The target is an archaeal VapC family toxin from a type II toxin-antitoxin system: MYFIDSSIFLELYLMQDKWEDCEVLFQKIADSKLTAACSDFLIYSSIIVMETRAKEIERIKKFLVMIENLGGLRIIRPGLEEWKNATKTMKEENLDFDDALVISCMKANNIRDLISFDRHFDKVKEIRRIEPRGVL

The starting binder is a 119-residue nanobody: QVKLEESGGGLVQAGRSLRLSCAASEHTDSPEYMGWFRQAPGKERESVAVINWNGDRTSYADSVKGRFTISRDNAKKTLYLQMNSLKPEDTAVYYCAANDLLRFGFDSWGQGTQVTVSS

Modelled complex:
């Protein structure tokens, strides 16, 4: 099982350089050929970035429909304990809260593989960061 | 559900220009991505250019960079391809396609318009 951060959603929706790899990845998740997880706060983060870029309600609606159609995607909702644990990770790994919460959420769910373009995760020894091409 | 209709193809001399248009009809939302693809006789269909919803991101095949420009007008629901400095190698059927990111991949296609570039 893989954990997906917001950089993967945004790579596709903002048509960044590696958007095609992300589309193939999401197709596999949609078909349940690959099982993945993300957290609700990452979906919120992605929406905020999209709103800042475009201020288009229809884009946000389409993104949410896409999320709903990802049959192999599990949405994890961290509780207050995961949030508290994130503050420990911030100190131990010198990460901001968002990145630390990703780590806290992954640990609470026994997920070690992170699909992300964010190299800040490379310093976290318990996590293996993989880009979409490495999973295809 | 969305219907795509290309226009603007034809016969043109090498070094000249053409502008292709694609009208989108019978859809309620603008597709997230739109693109132009082409297929020469006996060859596989290839991507020519892709544009995102608001037009701030574009992608081009190496063979057309600097010569072709993709654009879209969401108010008119129309996609354009400006093809400059045409070469005989650009001869192909050109297809308009849409990807709404709900079913992943370009799954809505026009019927195509022939572009023929003579020496």
């Amino acid at each position: 099982m893989y954990f997906i951060d917001s950089s993967i959603f945004l790579e596709l929706y903002l048509m960044q350089d590696k958007w095609e790899d992300c589309e193939v990845l999401f197709q596999k998740i949609a078909d349940s050929k690959l099982t993945a997880a993300c957290s609700d706060f990452l979906i919120y983060s992605s929406i905020i970035v999209m709103e800042t870029r475009a201020k288009e309600i229809e884009r946000i609606k389409k993104f949410l429909v896409m999320i709903e159609n990802l049959g192999g995607l599990r949405i994890i909702r961290p509780g207050l304990e995961e949030w508290k644990n994130a503050t420990k990770t911030m100190k131990e790994e010198n990460l901001d809260f968002d990145d630390a919460l990703v780590i806290s959420c992954m640990k609470a769910n026994n997920i070690r593989d992170l699909i992300s373009f964010d190299r800040h995760f490379d310093k976290v020894k318990e996590i293996r960061r993989i880009e979409p091409r490495g999973v295809l | 559900q969305v219907k795509l209709e290309e226009s603007g193809g034809g016969l043109v001399q090498a070094g000249r220009s053409l502008r292709l248009s694609c009208a989108a009809s019978e859809h309620t939302d603008s597709p997230e991505y739109m693109g132009w693809f082409r297929q020469a006789p006996g060859k596989e269909r290839e991507s020519v250019a892709v544009i995102n919803w608001n037009g701030d991101r574009t992608s081009y095949a190496d063979s057309v960079k600097g010569r072709f420009t993709i654009s879209r007008d969401n108010a008119k629901k129309t996609l354009y391809l400006q093809m400059n400095s045409l070469k005989p190698e650009d001869t192909a059927v050109y297809y308009c396609a849409a990807n709404d990111l709900l079913r992943f991949g370009f799954d809505s296609w026009g019927q195509g318009t022939q572009v023929t570039v003579s020496s």

The site on the target is largely helical. It includes hydrophobic residues such as Leu12, Met15, Trp19, Phe26 and Met66, the acidic Asp17 and Glu23, and the basic Arg53, Arg59 and Lys62. The nanobody meets it with its three binding loops, CDR1, CDR2 and CDR3.

All structures and outcomes here are computed predictions, not measurements. Each candidate is made by editing the best binder so far, called the incumbent. Numbering runs sequentially along each chain and follows no antibody scheme.

## Candidate 1

The edits are tyrosine 33 to methionine in CDR1 and isoleucine 51 to valine in CDR2. Tyr33 lies against target Leu12, Met15 and Trp19, hydrogen bonding to the backbone of the first two, while Ile51 only grazes Met15. Predicted affinity rises, and this candidate becomes the incumbent.

Met33 keeps contact with target Met15 and Trp19 without the hydrogen bonds, and Val51 remains peripheral. A flexible, nonpolar side chain may suit this patch, though the two edits are not separated.

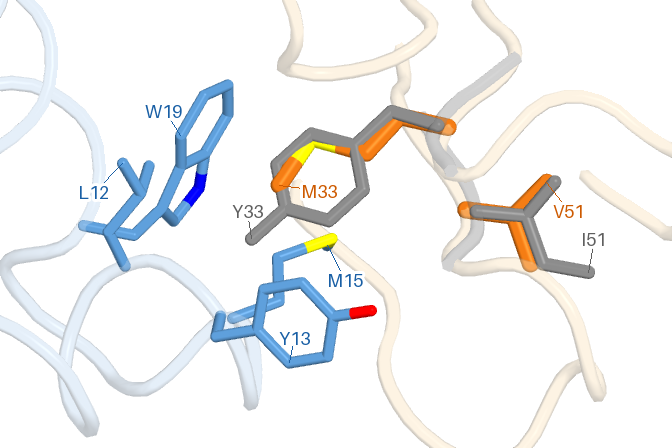
Tyrosine 33 to methionine and isoleucine 51 to valine, with old side chains gray, new ones orange, and target Leu12, Met15 and Trp19 blue. Only one of the repeated predictions is pictured each time, with dashes for its possible hydrogen bonds; the description keeps to bonds found in a majority of the models.

## Candidate 2

Methionine 33 to phenylalanine is paired with asparagine 52 to phenylalanine in CDR2. Both old residues touch target Met15, and Met33 also meets target Trp19. Given these edits, the binder is expected to bind far worse.

No reliable binding pose emerges. Two rigid rings may crowd the space around target Met15.

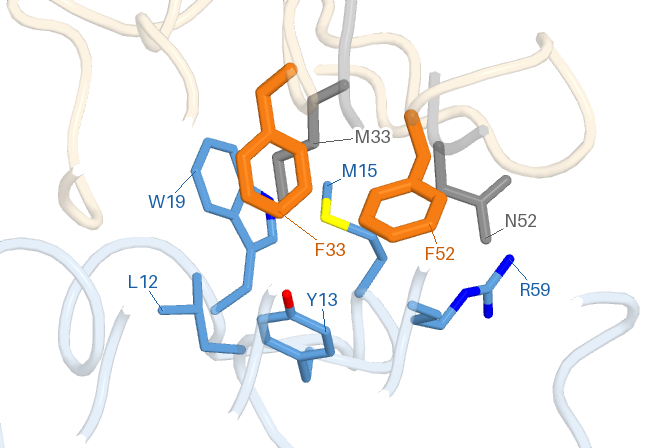
Methionine 33 and asparagine 52 to phenylalanine, near target Met15 and Trp19.

## Candidate 3

This candidate changes tryptophan 53 to tyrosine in CDR2 and phenylalanine 104 to valine in CDR3. Trp53 rests on target Glu56 and Arg59; Phe104 spans target Leu12, Glu23, Phe26, Gln27, Ala30, Met66 and Leu70. Once edited, the nanobody becomes a weaker binder in the prediction.

Tyr53 adds a hydrogen bond to target Glu56, but Val104 no longer reaches target Leu12, Ala30 or Leu70. Binder Glu32 also loses a salt bridge to target Lys62. These losses plausibly outweigh the gain in this setting.

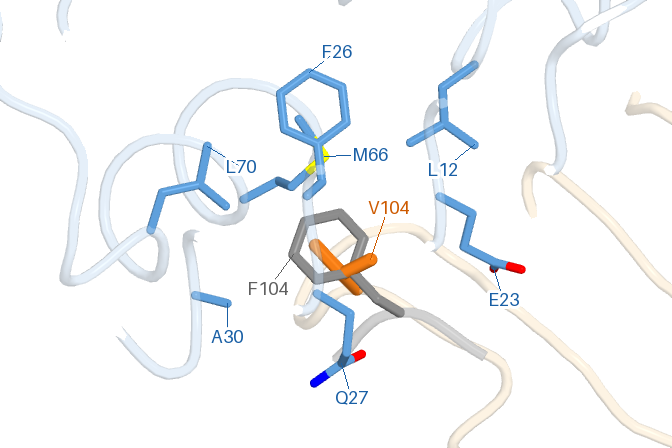
Phenylalanine 104 to valine, with target Leu12, Phe26, Ala30, Met66 and Leu70.

## Candidate 4

Asparagine 52 to phenylalanine accompanies phenylalanine 104 to histidine. The old residues contact target Met15 and the patch around target Phe26, respectively. In the modelled complex, this variant binds far less favorably than the incumbent.

The binder cannot be placed with confidence. Phe52, shared with candidate 2, is a suspect, but the more polar histidine could also contribute.

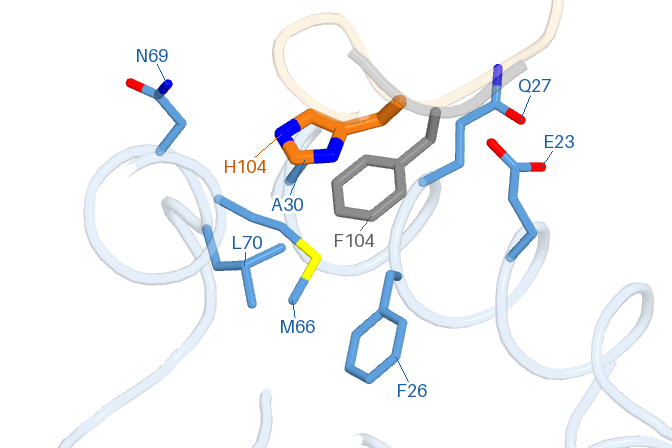
Phenylalanine 104 to histidine, near target Phe26, Met66 and Leu70.

## Candidate 5

Both edits lie in CDR3: asparagine 99 to valine and phenylalanine 104 to leucine. Asn99 hydrogen bonds to target Glu23, at the edge of the patch that Phe104 covers. The result is a much weaker predicted hit than the incumbent.

Its pose is uncertain. Valine's side chain cannot hydrogen bond to target Glu23, which may loosen the loop while its packing is also changing.

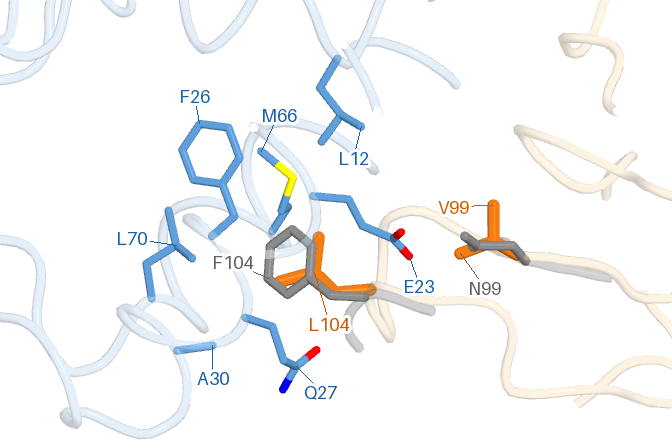
Asparagine 99 to valine and phenylalanine 104 to leucine, near target Glu23, Phe26 and Met66.

## Candidate 6

The edits are asparagine 99 to serine and glycine 105 to threonine. Both CDR3 residues hydrogen bond to target Glu23, glycine through its backbone. Computed affinity falls steeply.

There is no dependable pose to inspect. Serine may be too short to reach target Glu23, and branched threonine may constrain the backbone.

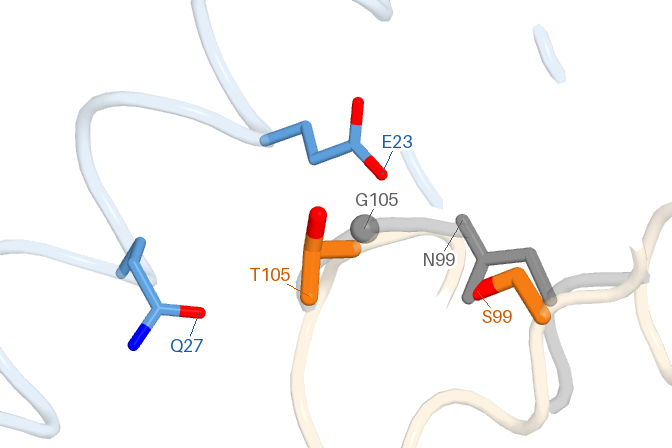
Asparagine 99 to serine and glycine 105 to threonine, beside target Glu23 and Gln27.

## Candidate 7

Aspartate 29 to histidine in CDR1 joins phenylalanine 104 to glutamate. Asp29 just brushes target Lys62, whereas Phe104 packs broadly around target Phe26 and Met66. With these edits, the binder is predicted to bind far worse.

The prediction settles on no clear arrangement. A likely cost is putting a carboxylate on a largely hydrophobic patch beside the acidic target Glu23.

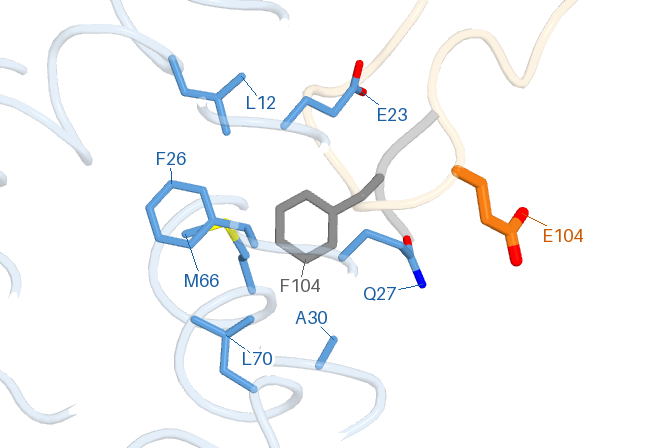
Phenylalanine 104 to glutamate, near target Glu23, Phe26 and Met66.

## Candidate 8

In CDR3, leucine 102 to serine comes with phenylalanine 104 to tyrosine. Leu102 touches target Lys62 and Val65 and makes a backbone hydrogen bond to target Asn69; Phe104 covers the target Phe26 patch. The modelled binder becomes neither tighter nor weaker, so the incumbent stays.

Ser102 loses only the target Lys62 contact. Tyr104 preserves most of the ring's packing and adds hydrogen bonds with target Gln27 and the Met66 backbone. Gains and losses may cancel.

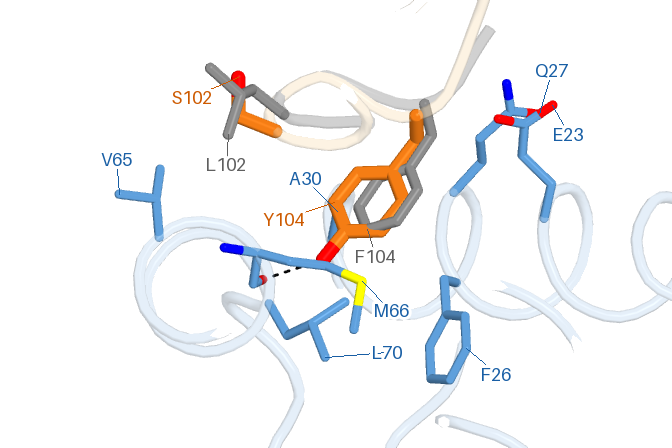
Leucine 102 to serine and phenylalanine 104 to tyrosine, near target Phe26, Gln27, Val65 and Met66.

## Candidate 9

The edits are tryptophan 53 to tyrosine, asparagine 99 to histidine and glycine 105 to arginine. Trp53 contacts target Glu56 and Arg59, and the other two hydrogen bond to target Glu23. In simulation, the variant binds about as favorably as the incumbent, which is retained.

Tyr53 hydrogen bonds to target Glu56, and His99 both bonds to and packs against target Glu23. Arg105 gives up the backbone bond, and binder Glu32 loses its bridge to target Lys62, suggesting an even trade.

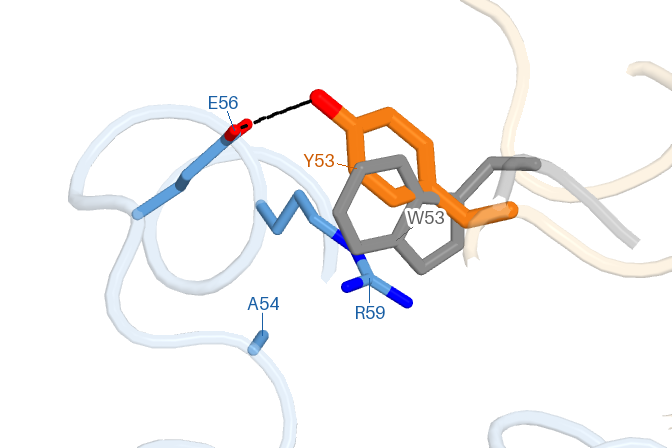
Tryptophan 53 to tyrosine, near target Ala54, Glu56 and Arg59.

## Candidate 10

Tryptophan 53 to tyrosine is now paired with asparagine 54 to aspartate. Trp53 lies on target Glu56 and Arg59, while its CDR2 neighbor Asn54 has no lasting contact. Predicted affinity rises, and both edits are carried forward.

Tyr53 again bonds to target Glu56, and Asp54 forms a salt bridge with target Arg53. Since earlier combinations with Tyr53 bring no improvement, the new charge pair is a plausible explanation, though it is not tested alone.

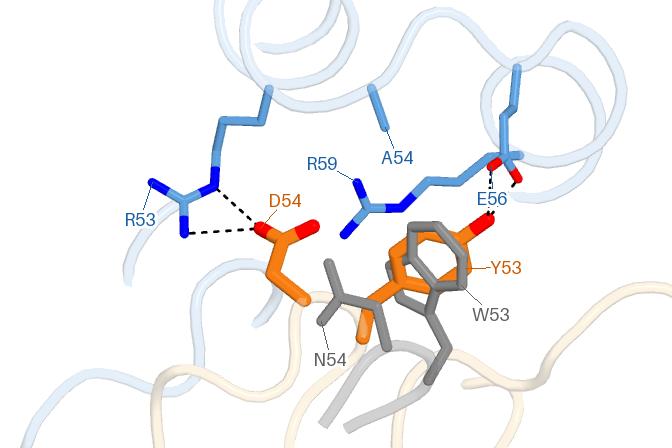
Tryptophan 53 to tyrosine and asparagine 54 to aspartate, near target Arg53, Glu56 and Arg59.

## Candidate 11

Each loop receives an edit: aspartate 29 to threonine, tyrosine 53 to arginine and leucine 101 to glutamine. Asp29 sits against target Glu58, Tyr53 against target Glu56 and Arg59, and Leu101 against target Leu12 and Tyr13. The edited binder is expected to bind much worse.

No trustworthy pose results. The new arginine may be repelled by target Arg59, and polar glutamine may replace leucine's hydrophobic packing poorly.

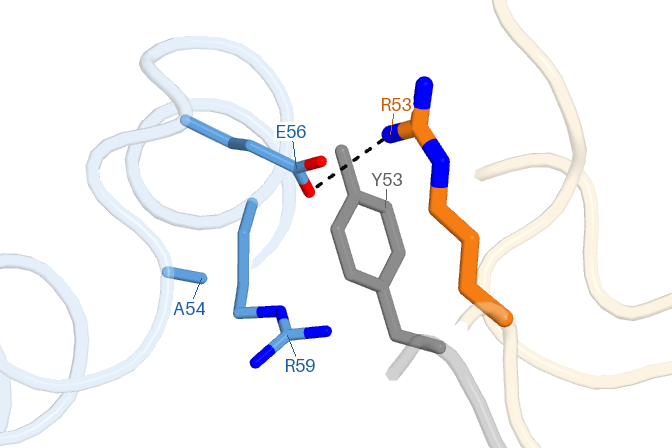
Tyrosine 53 to arginine, near target Ala54, Glu56 and Arg59.

## Candidate 12

CDR3 takes asparagine 99 to histidine, leucine 102 to alanine and phenylalanine 104 to valine. Asn99 bonds to target Glu23, Leu102 touches target Lys62, Val65 and Met66, and Phe104 covers target Glu23, Phe26, Gln27, Met66 and Leu70. With these edits in place, the nanobody becomes a tighter predicted binder and the new incumbent.

His99 keeps the hydrogen bond and adds packing on target Glu23. Ala102 and Val104 touch less than their predecessors, but binder Leu101 now reaches target Phe63. Smaller side chains may let the loop settle differently. The contrast with candidate 3 suggests that the value of Val104 depends on the residues around it.

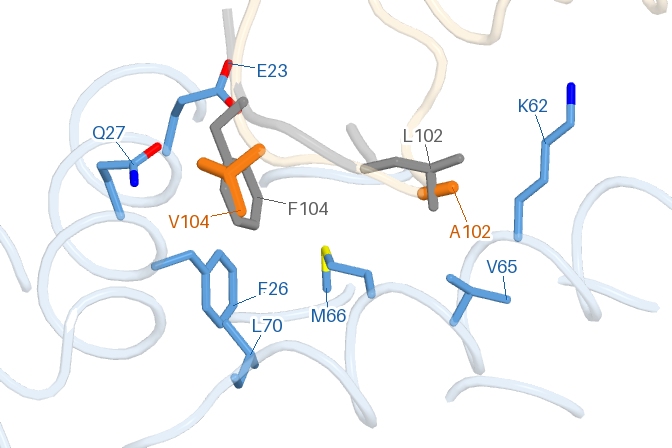
Leucine 102 to alanine and phenylalanine 104 to valine, near target Phe26, Lys62, Val65 and Met66.

## Candidate 13

Aspartate 29 to alanine accompanies alanine 102 to asparagine. Asp29 skims target Glu58 and Lys62, and Ala102 rests on target Lys62 and Val65. In the computed complex, this variant binds far less favorably than the incumbent.

Ala29 stays marginal, while Asn102 keeps the packing and gains a backbone hydrogen bond to target Asn69. Binder Val104 loses target Phe26, and binder Tyr53 shifts from target Lys55 to Glu56. These contacts do not readily explain so large a drop.

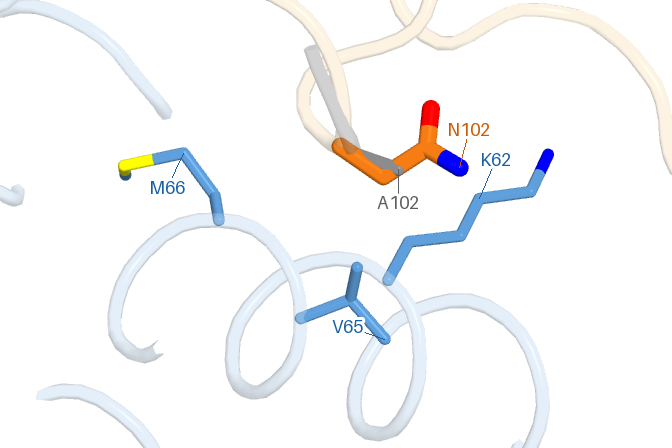
Alanine 102 to asparagine, near target Lys62, Val65 and Met66.

## Candidate 14

Valine 51 to isoleucine restores a starting residue, alongside glycine 105 to arginine. Val51 scarcely meets target Met15, and the Gly105 backbone bonds to target Glu23. This binder is a stronger predicted hit and replaces the incumbent.

Neither new side chain makes much contact. However, binder Leu101 gains packing on target Lys62 and Met66, and the Val104 backbone bonds to target Gln27. The benefit may be indirect, through the positioning of CDR3.

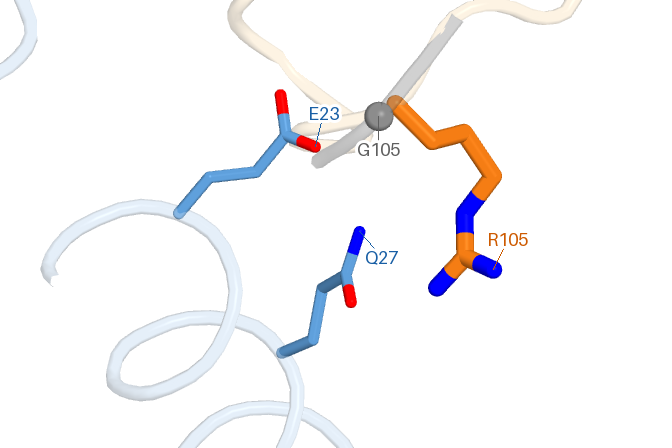
Glycine 105 to arginine, beside target Glu23 and Gln27.

## Candidate 15

The edits, both in CDR2, are asparagine 52 to serine and arginine 57 to methionine. Both old residues pack against target Met15; Arg57 also hydrogen bonds to its backbone and forms a salt bridge with target Asp17. Predicted affinity falls sharply.

Ser52 makes only glancing contacts, Met57 lies on target Leu14, and binder Tyr53 loses target Lys55 and Arg59. Methionine cannot reproduce arginine's polar interactions, so the paired edits probably remove an anchor.

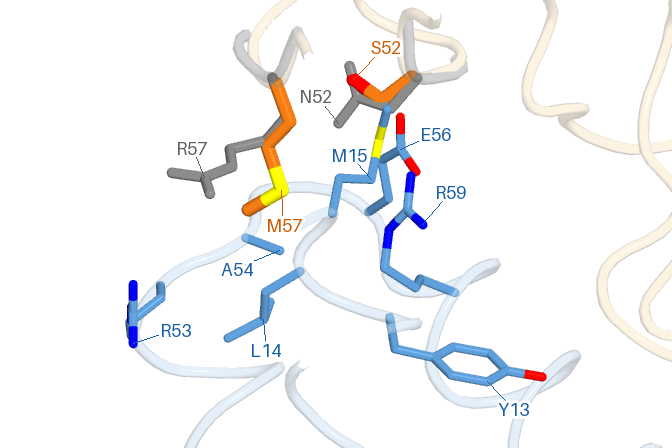
Asparagine 52 to serine and arginine 57 to methionine, with the old binder overlaid on the new pose near target Leu14, Met15 and Arg59.

## Candidate 16

Proline 31 to tyrosine in CDR1 joins aspartate 54 to glutamate. Pro31 has no consistent contact, while Asp54 now bridges target Arg53 and Arg59. Given these edits, the binder is expected to bind better, and both are kept.

Glu54 retains both salt bridges, packs against target Arg53 and Ala54, and hydrogen bonds to the latter's backbone. Tyr31 only grazes target Lys62. Glutamate's longer reach may help, although replacing proline could matter too.

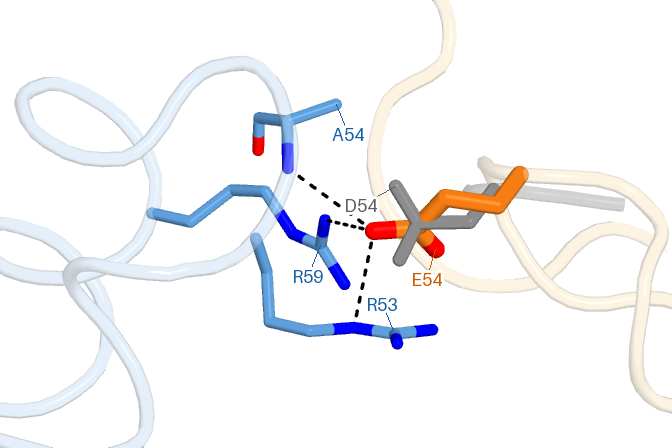
Aspartate 54 to glutamate, near target Arg53, Ala54 and Arg59.

## The resulting design

Candidate 16 is the best overall, predicted to bind far better than the start: QVKLEESGGGLVQAGRSLRLSCAASEHTDSYEMMGWFRQAPGKERESVAVINYEGDRTSYADSVKGRFTISRDNAKKTLYLQMNSLKPEDTAVYYCAAHDLARVRFDSWGQGTQVTVSS

Its confidently modelled complex carries the new binder residues Tyr31, Met33, Tyr53, Glu54, His99, Ala102, Val104 and Arg105.

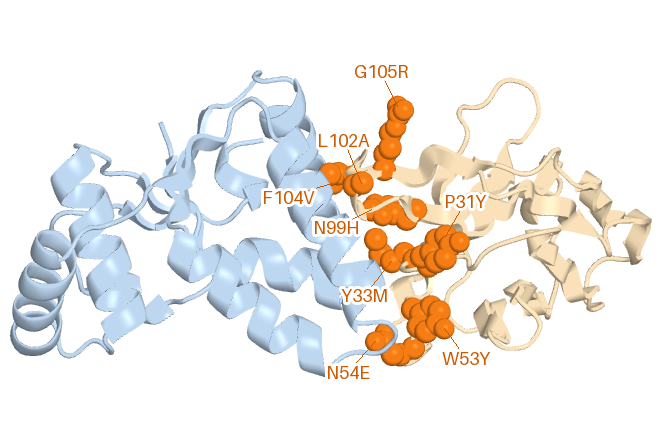
The whole final complex, with the target pale blue, the binder pale orange and side chains that differ from the start as orange spheres.

The predictions favor hydrophobic packing bordered by matched charges. Around target Met15 and Trp19, they favor a flexible, nonpolar Met33 on the binder, supported by Val50 and a compact Asn52, with Arg57 reaching target Asp17. Beside binder Tyr53, they favor an acidic residue at 54 to pair with target Arg53 and Arg59.

In CDR3, they favor a hydrogen bond donor at 99 long enough to reach target Glu23, and a hydrophobic Leu101 against target Leu12, Tyr13, Phe63 and Met66. Small nonpolar residues at 102 and 104 do well together with His99.

Because the edits come in groups, the warnings are tentative. The predictions disfavor designs with phenylalanine at 52, arginine at 53 with glutamine at 101, valine or serine at 99, or asparagine at 102. They also disfavor the combinations that put histidine, leucine or glutamate at 104, or that give up binder Asn52 and Arg57 together.